Designing an antibody Fv against a bacterial PD(D/E)XK endonuclease domain-containing protein

The surface that the binder covers on this PD(D/E)XK endonuclease domain-containing protein spans helices, strands and loops. It is rich in lysine and arginine, with hydrophobic patches and a few acidic residues between them. All structures and outcomes here are computed rather than measured.

Target sequence: MFARVPYADLNSRQRENYNFHKLAARMADYGFNCIRLTDDWQGADFIAVHVDGETFLKVQLKGRLVIDRKYLGKQIYVAFLHGDEAYLYDHDAFVRHLETNGLIGDASVTWHDKGFRSWPSPPAWAITYLQDYRISA

Starting binder: VH: EVQLVQSGAEVKKPGESLKISCKGSGYTFDKWWIGWVRQMPGKGLEWMGIIDPDDSKIRYSPSFQGQVTISADKSITTAYLQWSSLKASDTAMYYCARENDYSEGTLEYWGQGTLVTVSS VL: DIVMTQTPLSSPVTLGQPASISCRSSQSLLEPDGETELSWLQQRPGQPPRLLIYKVSSRASGVPDRFSGSGAGTDFTLKISRVEAEDVGVYYCMQTLKDPYTFGGGTKVEIK

Here is the predicted structure of the unmutated complex.
């Protein structure tokens, strides 16, 4: 009988591996095989290949909800875990959503000056948006 | 519990190099940003810069750009602050701090500090 | 750079009485998503800083409810409803909206 190991007892590399495998297991129910990259190739941590043989996602696995100008136009999906939930969203579509709803714009210092914004914990308005992008266990 | 443990106090001469460390434990090291803050004797706090250990993205205060190097090694859950050539004006207390769970870049969990003394 | 101006520089307070610390930023700290990146730190004598308040009014874990934050835009206030001996130290506001992140000059709270 194998004992459960608390997540807190894992080191950083073990936690990175743990998070990837948990996400990949969920994505399998959606028909994706996740192939890990050793380099940050074209801004992606892994490639998700669908059983249809035609759909390939370049995915960045992040610890938080993020938008970053370095991902614009690169067809990057972002995945992150928060609590017991996993989310996988199209980065550029999310940026357009934020712009359309006035949640970023000319007055956003973080987006226009720093070129990125992140939320260590997603705000309520973001959770509402992200419900459509949840990857269920 | 979240803990940041810094390397011990340093006494150095001008022109010497130095690398001080900040080891994180009790949390997922690469999920949260680590900032470095200087406090000169009897003075307030100065933000030196911040690192995202996940991708090693670093942002420096302009006052410290080119003066120090911030780095991290996520395999040993450690952030570093490094000088190639110390000056007497570098004498200060140096803190590392991990960001808050809810507010981007806000420094919540602080190391105990590393006193760096640079004198001839 | 965003300049953070604190007043008063020193706040001697009778034990059990309230204290109020003001912080003013040189520009609005409000983001379009409604977030305001303003925090308050406490530094007791000989200790590292400690986070008290983030996002203007949210208390950090383990911070007593006698500490409260308020404000909007460019004007922010930290209040201690009943000052205790352990509250002696220097209090800093900090903005994390724009690089470089900047602190106020500090307010020393003392028991008189």

Binder residues carry H: for the heavy chain or L: for the light chain, and target residues have no prefix. Numbering is sequential along each chain. Each variant is built on and compared with the current lead, initially the starting binder.

We begin with H:S103R/L:P32E. H:S103 in CDR-H3 grazes P120, while L:P32 in CDR-L1 rests against L103, I104, A107 and S108. On a quick pass, the pair seems to hurt predicted binding. The binder shifts, the arginine finds no stable partner, and the glutamate packs only against A107. A charge may suit this largely nonpolar loop poorly, though either substitution could be responsible.

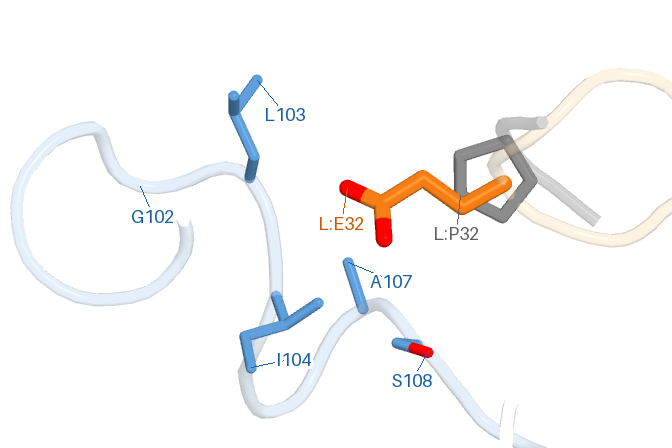
L:P32E near G102, L103, I104, A107 and S108, with the old binder overlaid on the new pose, the old side chain gray, the new one orange and target residues blue. Dashes in these pictures mark polar contacts in a single prediction; the discussion ignores those that don't recur across predictions.

H:D55N/H:R59K alters CDR-H2, where H:D55 forms salt bridges with K62 and K70, and H:R59 lies against F116, near the like charge of K114. This variant is predicted to lose affinity. In a shifted pose, H:K59 pairs with D113, but H:N55 holds no lasting contact. Removing an acid from beside target lysines is a plausible cost.

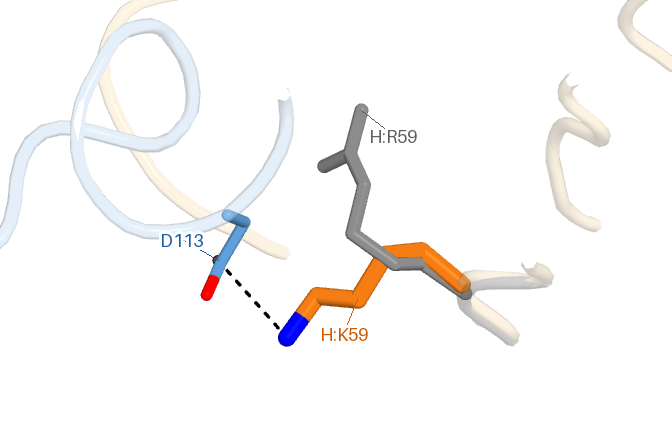
H:R59K beside D113, with the old binder overlaid on the new pose.

In H:W33R/L:E31N, the original CDR-H1 tryptophan packs against R64 and F116. The CDR-L1 glutamate pairs with R117 and hydrogen-bonds to S108, T110 and the V109 backbone. When both substitutions enter the current lead, predicted binding declines sharply. No reliable pose emerges, so we can only suspect repulsion near R64, loss of the glutamate's polar network, or both.

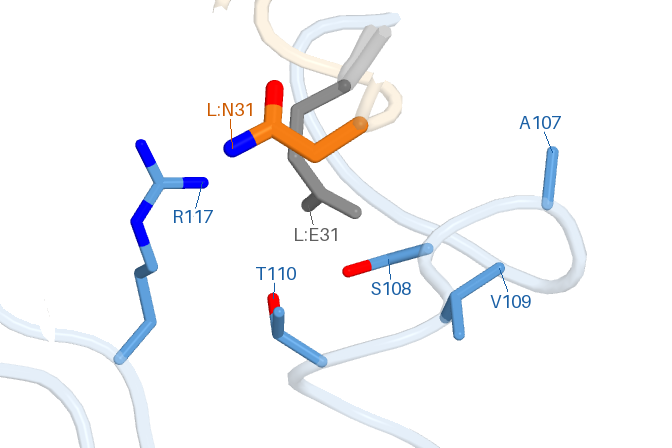
L:E31N with A107, S108, V109, T110 and R117.

H:R59K/H:E104P replaces the arginine on F116 along with a CDR-H3 glutamate that pairs with K114 and hydrogen-bonds to S118. At a glance, this seems to hurt modelled binding. The pose moves, H:K59 again pairs with D113, and the proline lies against K114 and F116. Losing the glutamate's polar bonds may matter, but H:R59K appears in both this variant and an earlier weaker one, so it remains a suspect.

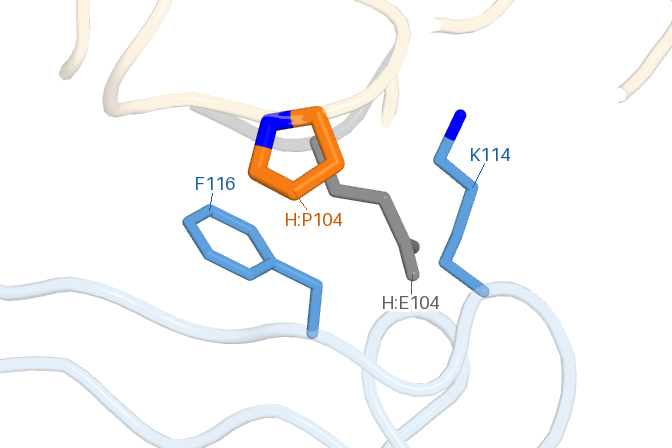
H:E104P near K114 and F116, with the old binder overlaid on the new pose.

L:P32S changes only the proline that rests on L103, I104, A107 and S108. The variant is expected to keep its affinity. Serine touches S108 and hydrogen-bonds to the L103 backbone, which may compensate for the lost packing. The lead keeps its proline.

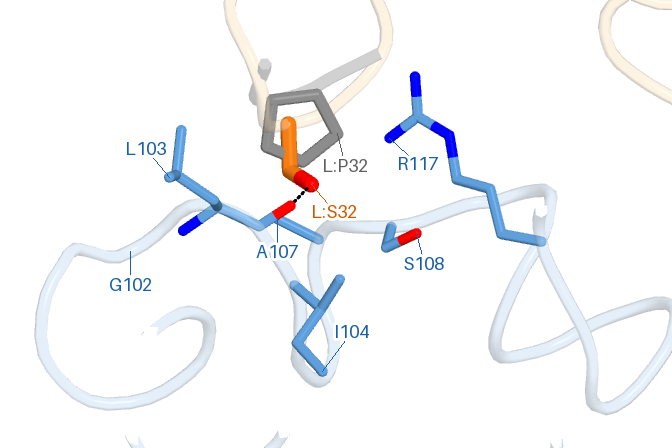
L:P32S among G102, L103, I104, A107, S108 and R117.

H:W33F/H:K57E replaces the tryptophan on R64 and F116, and a CDR-H2 lysine that pairs with D68 and touches F116. With these introduced, predicted binding holds steady, and neither is kept. Phenylalanine packs against the same partners as tryptophan, while H:E57 pairs with K70. The charge reversal is probably tolerated because the target offers both charges here.

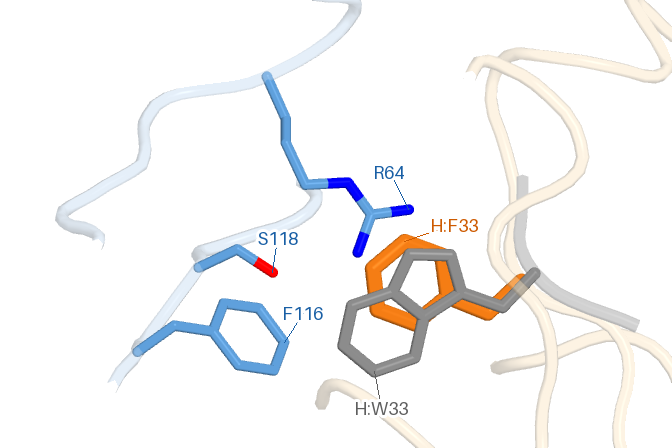
H:W33F with R64, F116 and S118.

Next is H:K31Y/L:L97I. H:K31 in CDR-H1 lies against G63 and makes a backbone hydrogen bond to R64, while L:L97 in CDR-L3 packs against V109. A quick look suggests that the pair helps predicted binding, and it becomes the current lead. Tyrosine keeps the lysine's contacts and adds a hydrogen bond to N19, whereas isoleucine only brushes V109, T110 and K114. Elsewhere, L:T96 and L:Y101 gain hydrogen bonds to K114 and H:E104 pairs with R117, although bonds to R15 and S121 disappear. Replacing a positive charge near this basic surface may help, but neither substitution is tested alone.

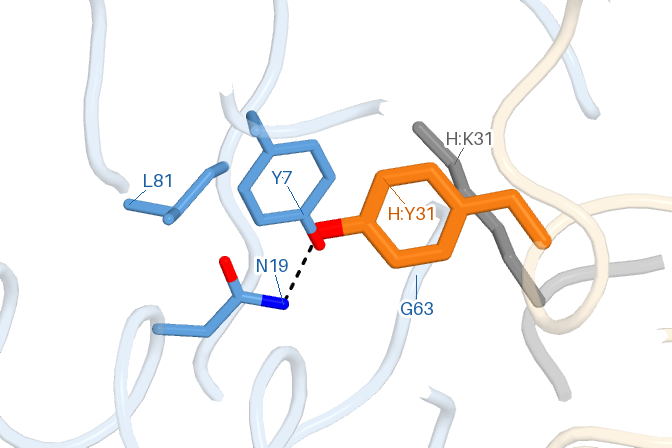
H:K31Y with Y7, N19, G63 and L81.

L:D99E lengthens a CDR-L3 acid that rests against K114. This variant keeps its computed affinity and is not adopted. Glutamate touches the same lysine, and the L:T96 backbone bond to it is lost, so the extra reach appears to offer little.

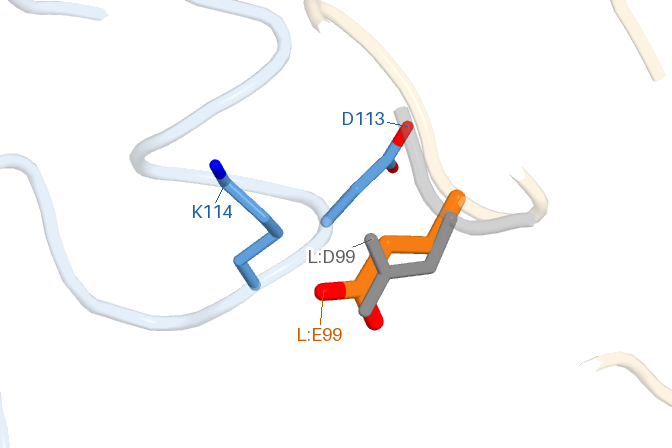
L:D99E beside D113 and K114.

L:E35D/L:D99E combines that substitution next to K114 with shortening a CDR-L1 acid that skims R117 and P123. When the pair enters the lead, modelled binding holds steady, so the lead stands. L:D35 forms a salt bridge with R117, and L:E99 adds a backbone hydrogen bond to D113. R117 already has acidic partners, which may limit the value of another.

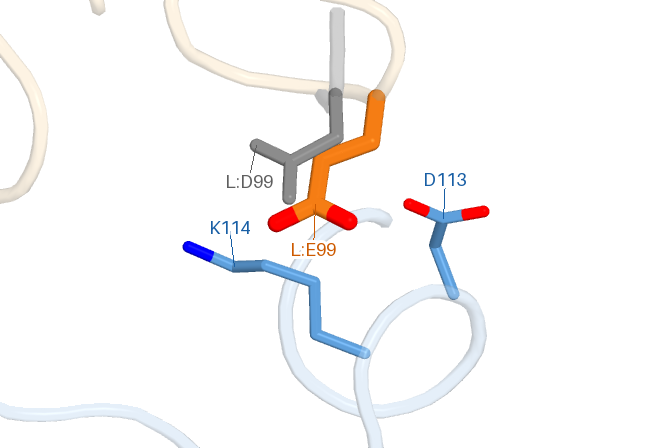
L:D99E in the paired variant, with D113 and K114.

In H:T28Y/L:Y101R, the outgoing CDR-H1 threonine lightly touches Y7 and R15, and the CDR-L3 tyrosine hydrogen-bonds to K114. On a quick pass, the pair seems to hurt predicted binding. H:Y28 packs against S12 and E16, but L:R101 brings a positive charge close to K114. Trading a hydrogen bond for repulsion is a likely cost, though its share cannot be separated.

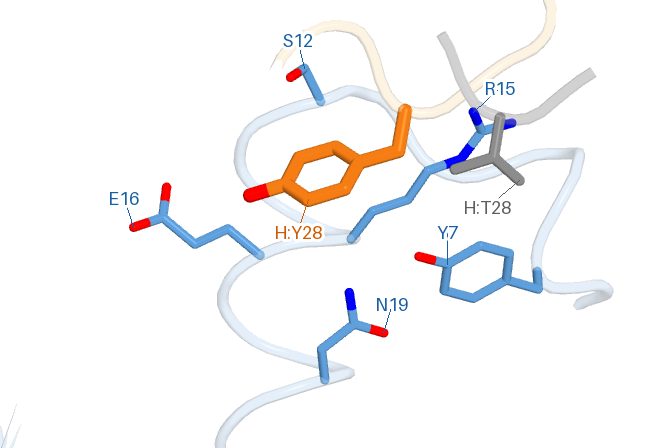
H:T28Y with Y7, S12, R15, E16 and N19.

H:E99W/L:I97N replaces the CDR-H3 acid paired with R64 and the isoleucine loosely touching V109, T110 and K114. The variant is predicted to keep its affinity and is not carried forward. Tryptophan has no persistent contact, and asparagine rests on V109. The binder repositions, bringing H:N100 onto R64 and S118 and H:D101 onto F116, which may offset the salt bridges lost from H:E99 and H:E104.

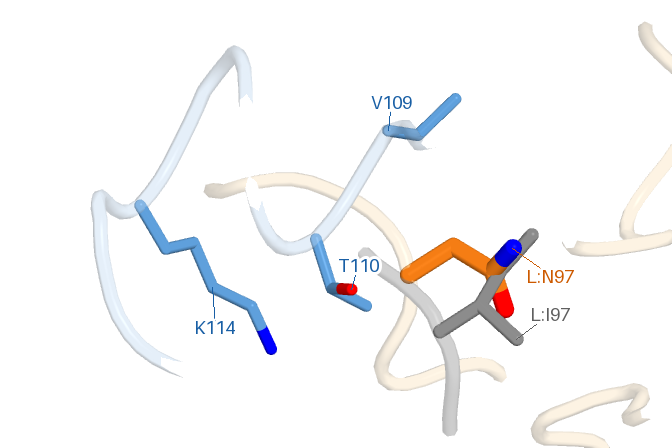
L:I97N with V109, T110 and K114.

L:E35D alone shortens the acid that skims R117 and P123. When it is introduced, computed binding holds steady, and the lead is unchanged. Aspartate again pairs with R117, while H:E104 loses its bridge to that arginine, suggesting an exchange of partners with little net benefit.

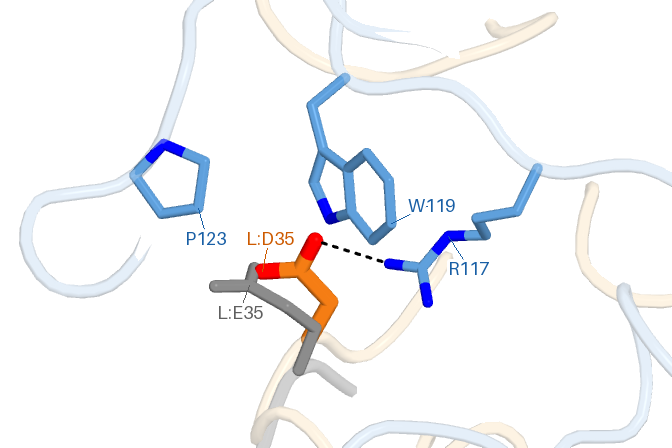
L:E35D with R117, W119 and P123.

L:E37F/L:D99E replaces a CDR-L1 glutamate paired with R117 and lengthens the acid against K114. At a glance, this seems to help predicted binding, and both substitutions join the current lead. Phenylalanine packs against T110 and R117, L:E99 stays on K114, and H:D101 regains its bonds to S121. Since L:D99E alone is neutral in the earlier prediction, the ring probably drives the gain. An arginine already supplied with acids may profit more from an aromatic neighbour.

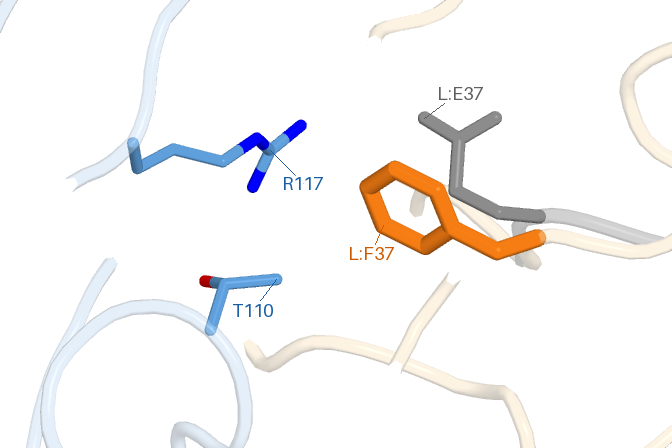
L:E37F with T110 and R117.

H:G26D adds an acidic side chain to a CDR-H1 glycine that grazes R15. The variant is expected to keep its affinity, and glycine stays. Aspartate finds no regular partner, probably because it lies at the rim of the interface.

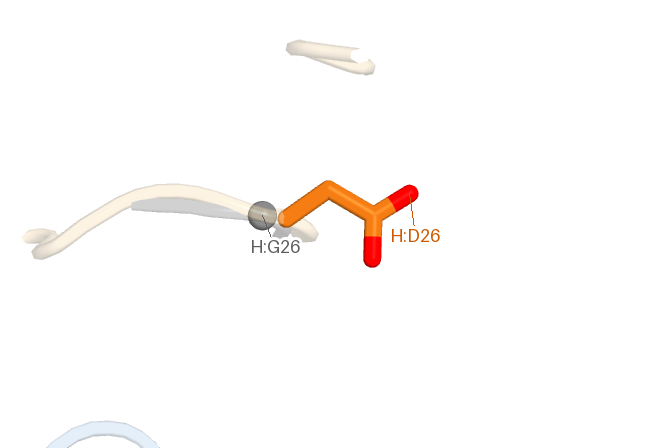
H:G26D with the old binder overlaid on the new pose and no target residue close enough to draw.

H:W33M replaces the tryptophan, which in this lead packs against F116. When it is introduced, predicted binding improves, giving a new lead. Methionine only brushes R64 and F116, so the contacts do not explain the gain. A slimmer, flexible side chain may simply be easier to accommodate.

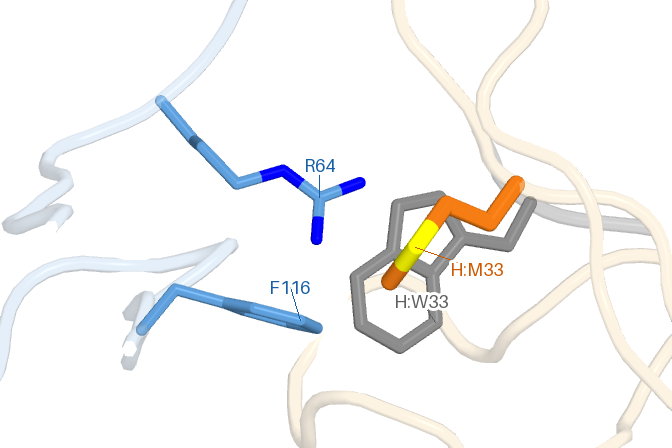
H:W33M with R64 and F116.

L:E99D restores the original aspartate where glutamate rests on K114 and makes a backbone hydrogen bond to D113. A quick look suggests that it helps modelled binding, and it is kept. Aspartate retains the backbone bond despite sitting near the like charge of D113. H:R59 and L:Y101 now pack against K114, and L:T96 regains its bond there. The shorter acid may let its neighbours close around the lysine, but the opposite swap is neutral in an earlier lead, so the preference seems to depend on context.

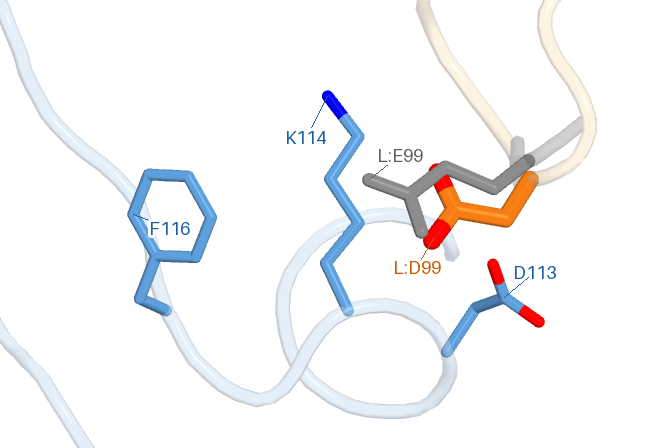
L:E99D with D113, K114 and F116.

The best design overall is H:K31Y/H:W33M/L:E37F/L:L97I. It is predicted to bind far better than the start, with a confidently modelled interface.

Final binder: VH: EVQLVQSGAEVKKPGESLKISCKGSGYTFDYWMIGWVRQMPGKGLEWMGIIDPDDSKIRYSPSFQGQVTISADKSITTAYLQWSSLKASDTAMYYCARENDYSEGTLEYWGQGTLVTVSS VL: DIVMTQTPLSSPVTLGQPASISCRSSQSLLEPDGETFLSWLQQRPGQPPRLLIYKVSSRASGVPDRFSGSGAGTDFTLKISRVEAEDVGVYYCMQTIKDPYTFGGGTKVEIK

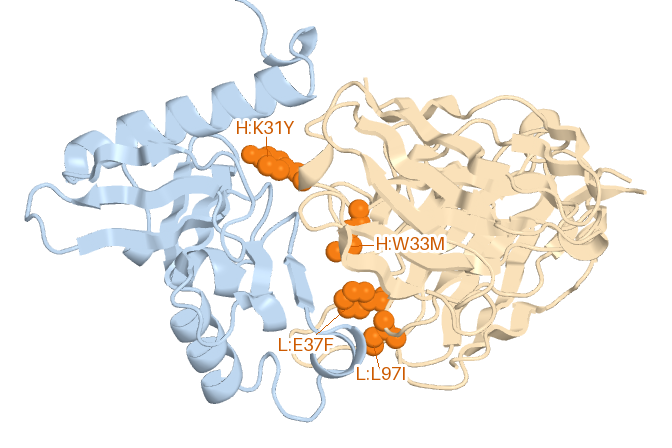
The final complex, with the target pale blue, the binder pale orange and side chains that differ from the start as orange spheres.

The predictions favor acids facing this target's basic residues: H:D54 at K62, H:D55 at K70, H:E104 at K114 and R117, and L:D33 at R117. L:E31 supplies hydrogen bonds along S108 to T110, and L:Y101 offers one to K114. H:E99 pairs with R64, although a shifted pose can do without it.

Among these polar contacts, the predictions favor uncharged packing groups: tyrosine at H:31 near N19 and G63, phenylalanine at L:37 against T110 and R117, and methionine at H:33 beside F116. Of these, only the methionine is tested alone. In the final setting, L:99 does better with the shorter acid.

The changes to avoid, all inferred from paired substitutions, are removing the acids at H:55, H:104 or L:31, putting glutamate at L:32, and placing arginine at H:33 or L:101, where it would face the target's own positive charges.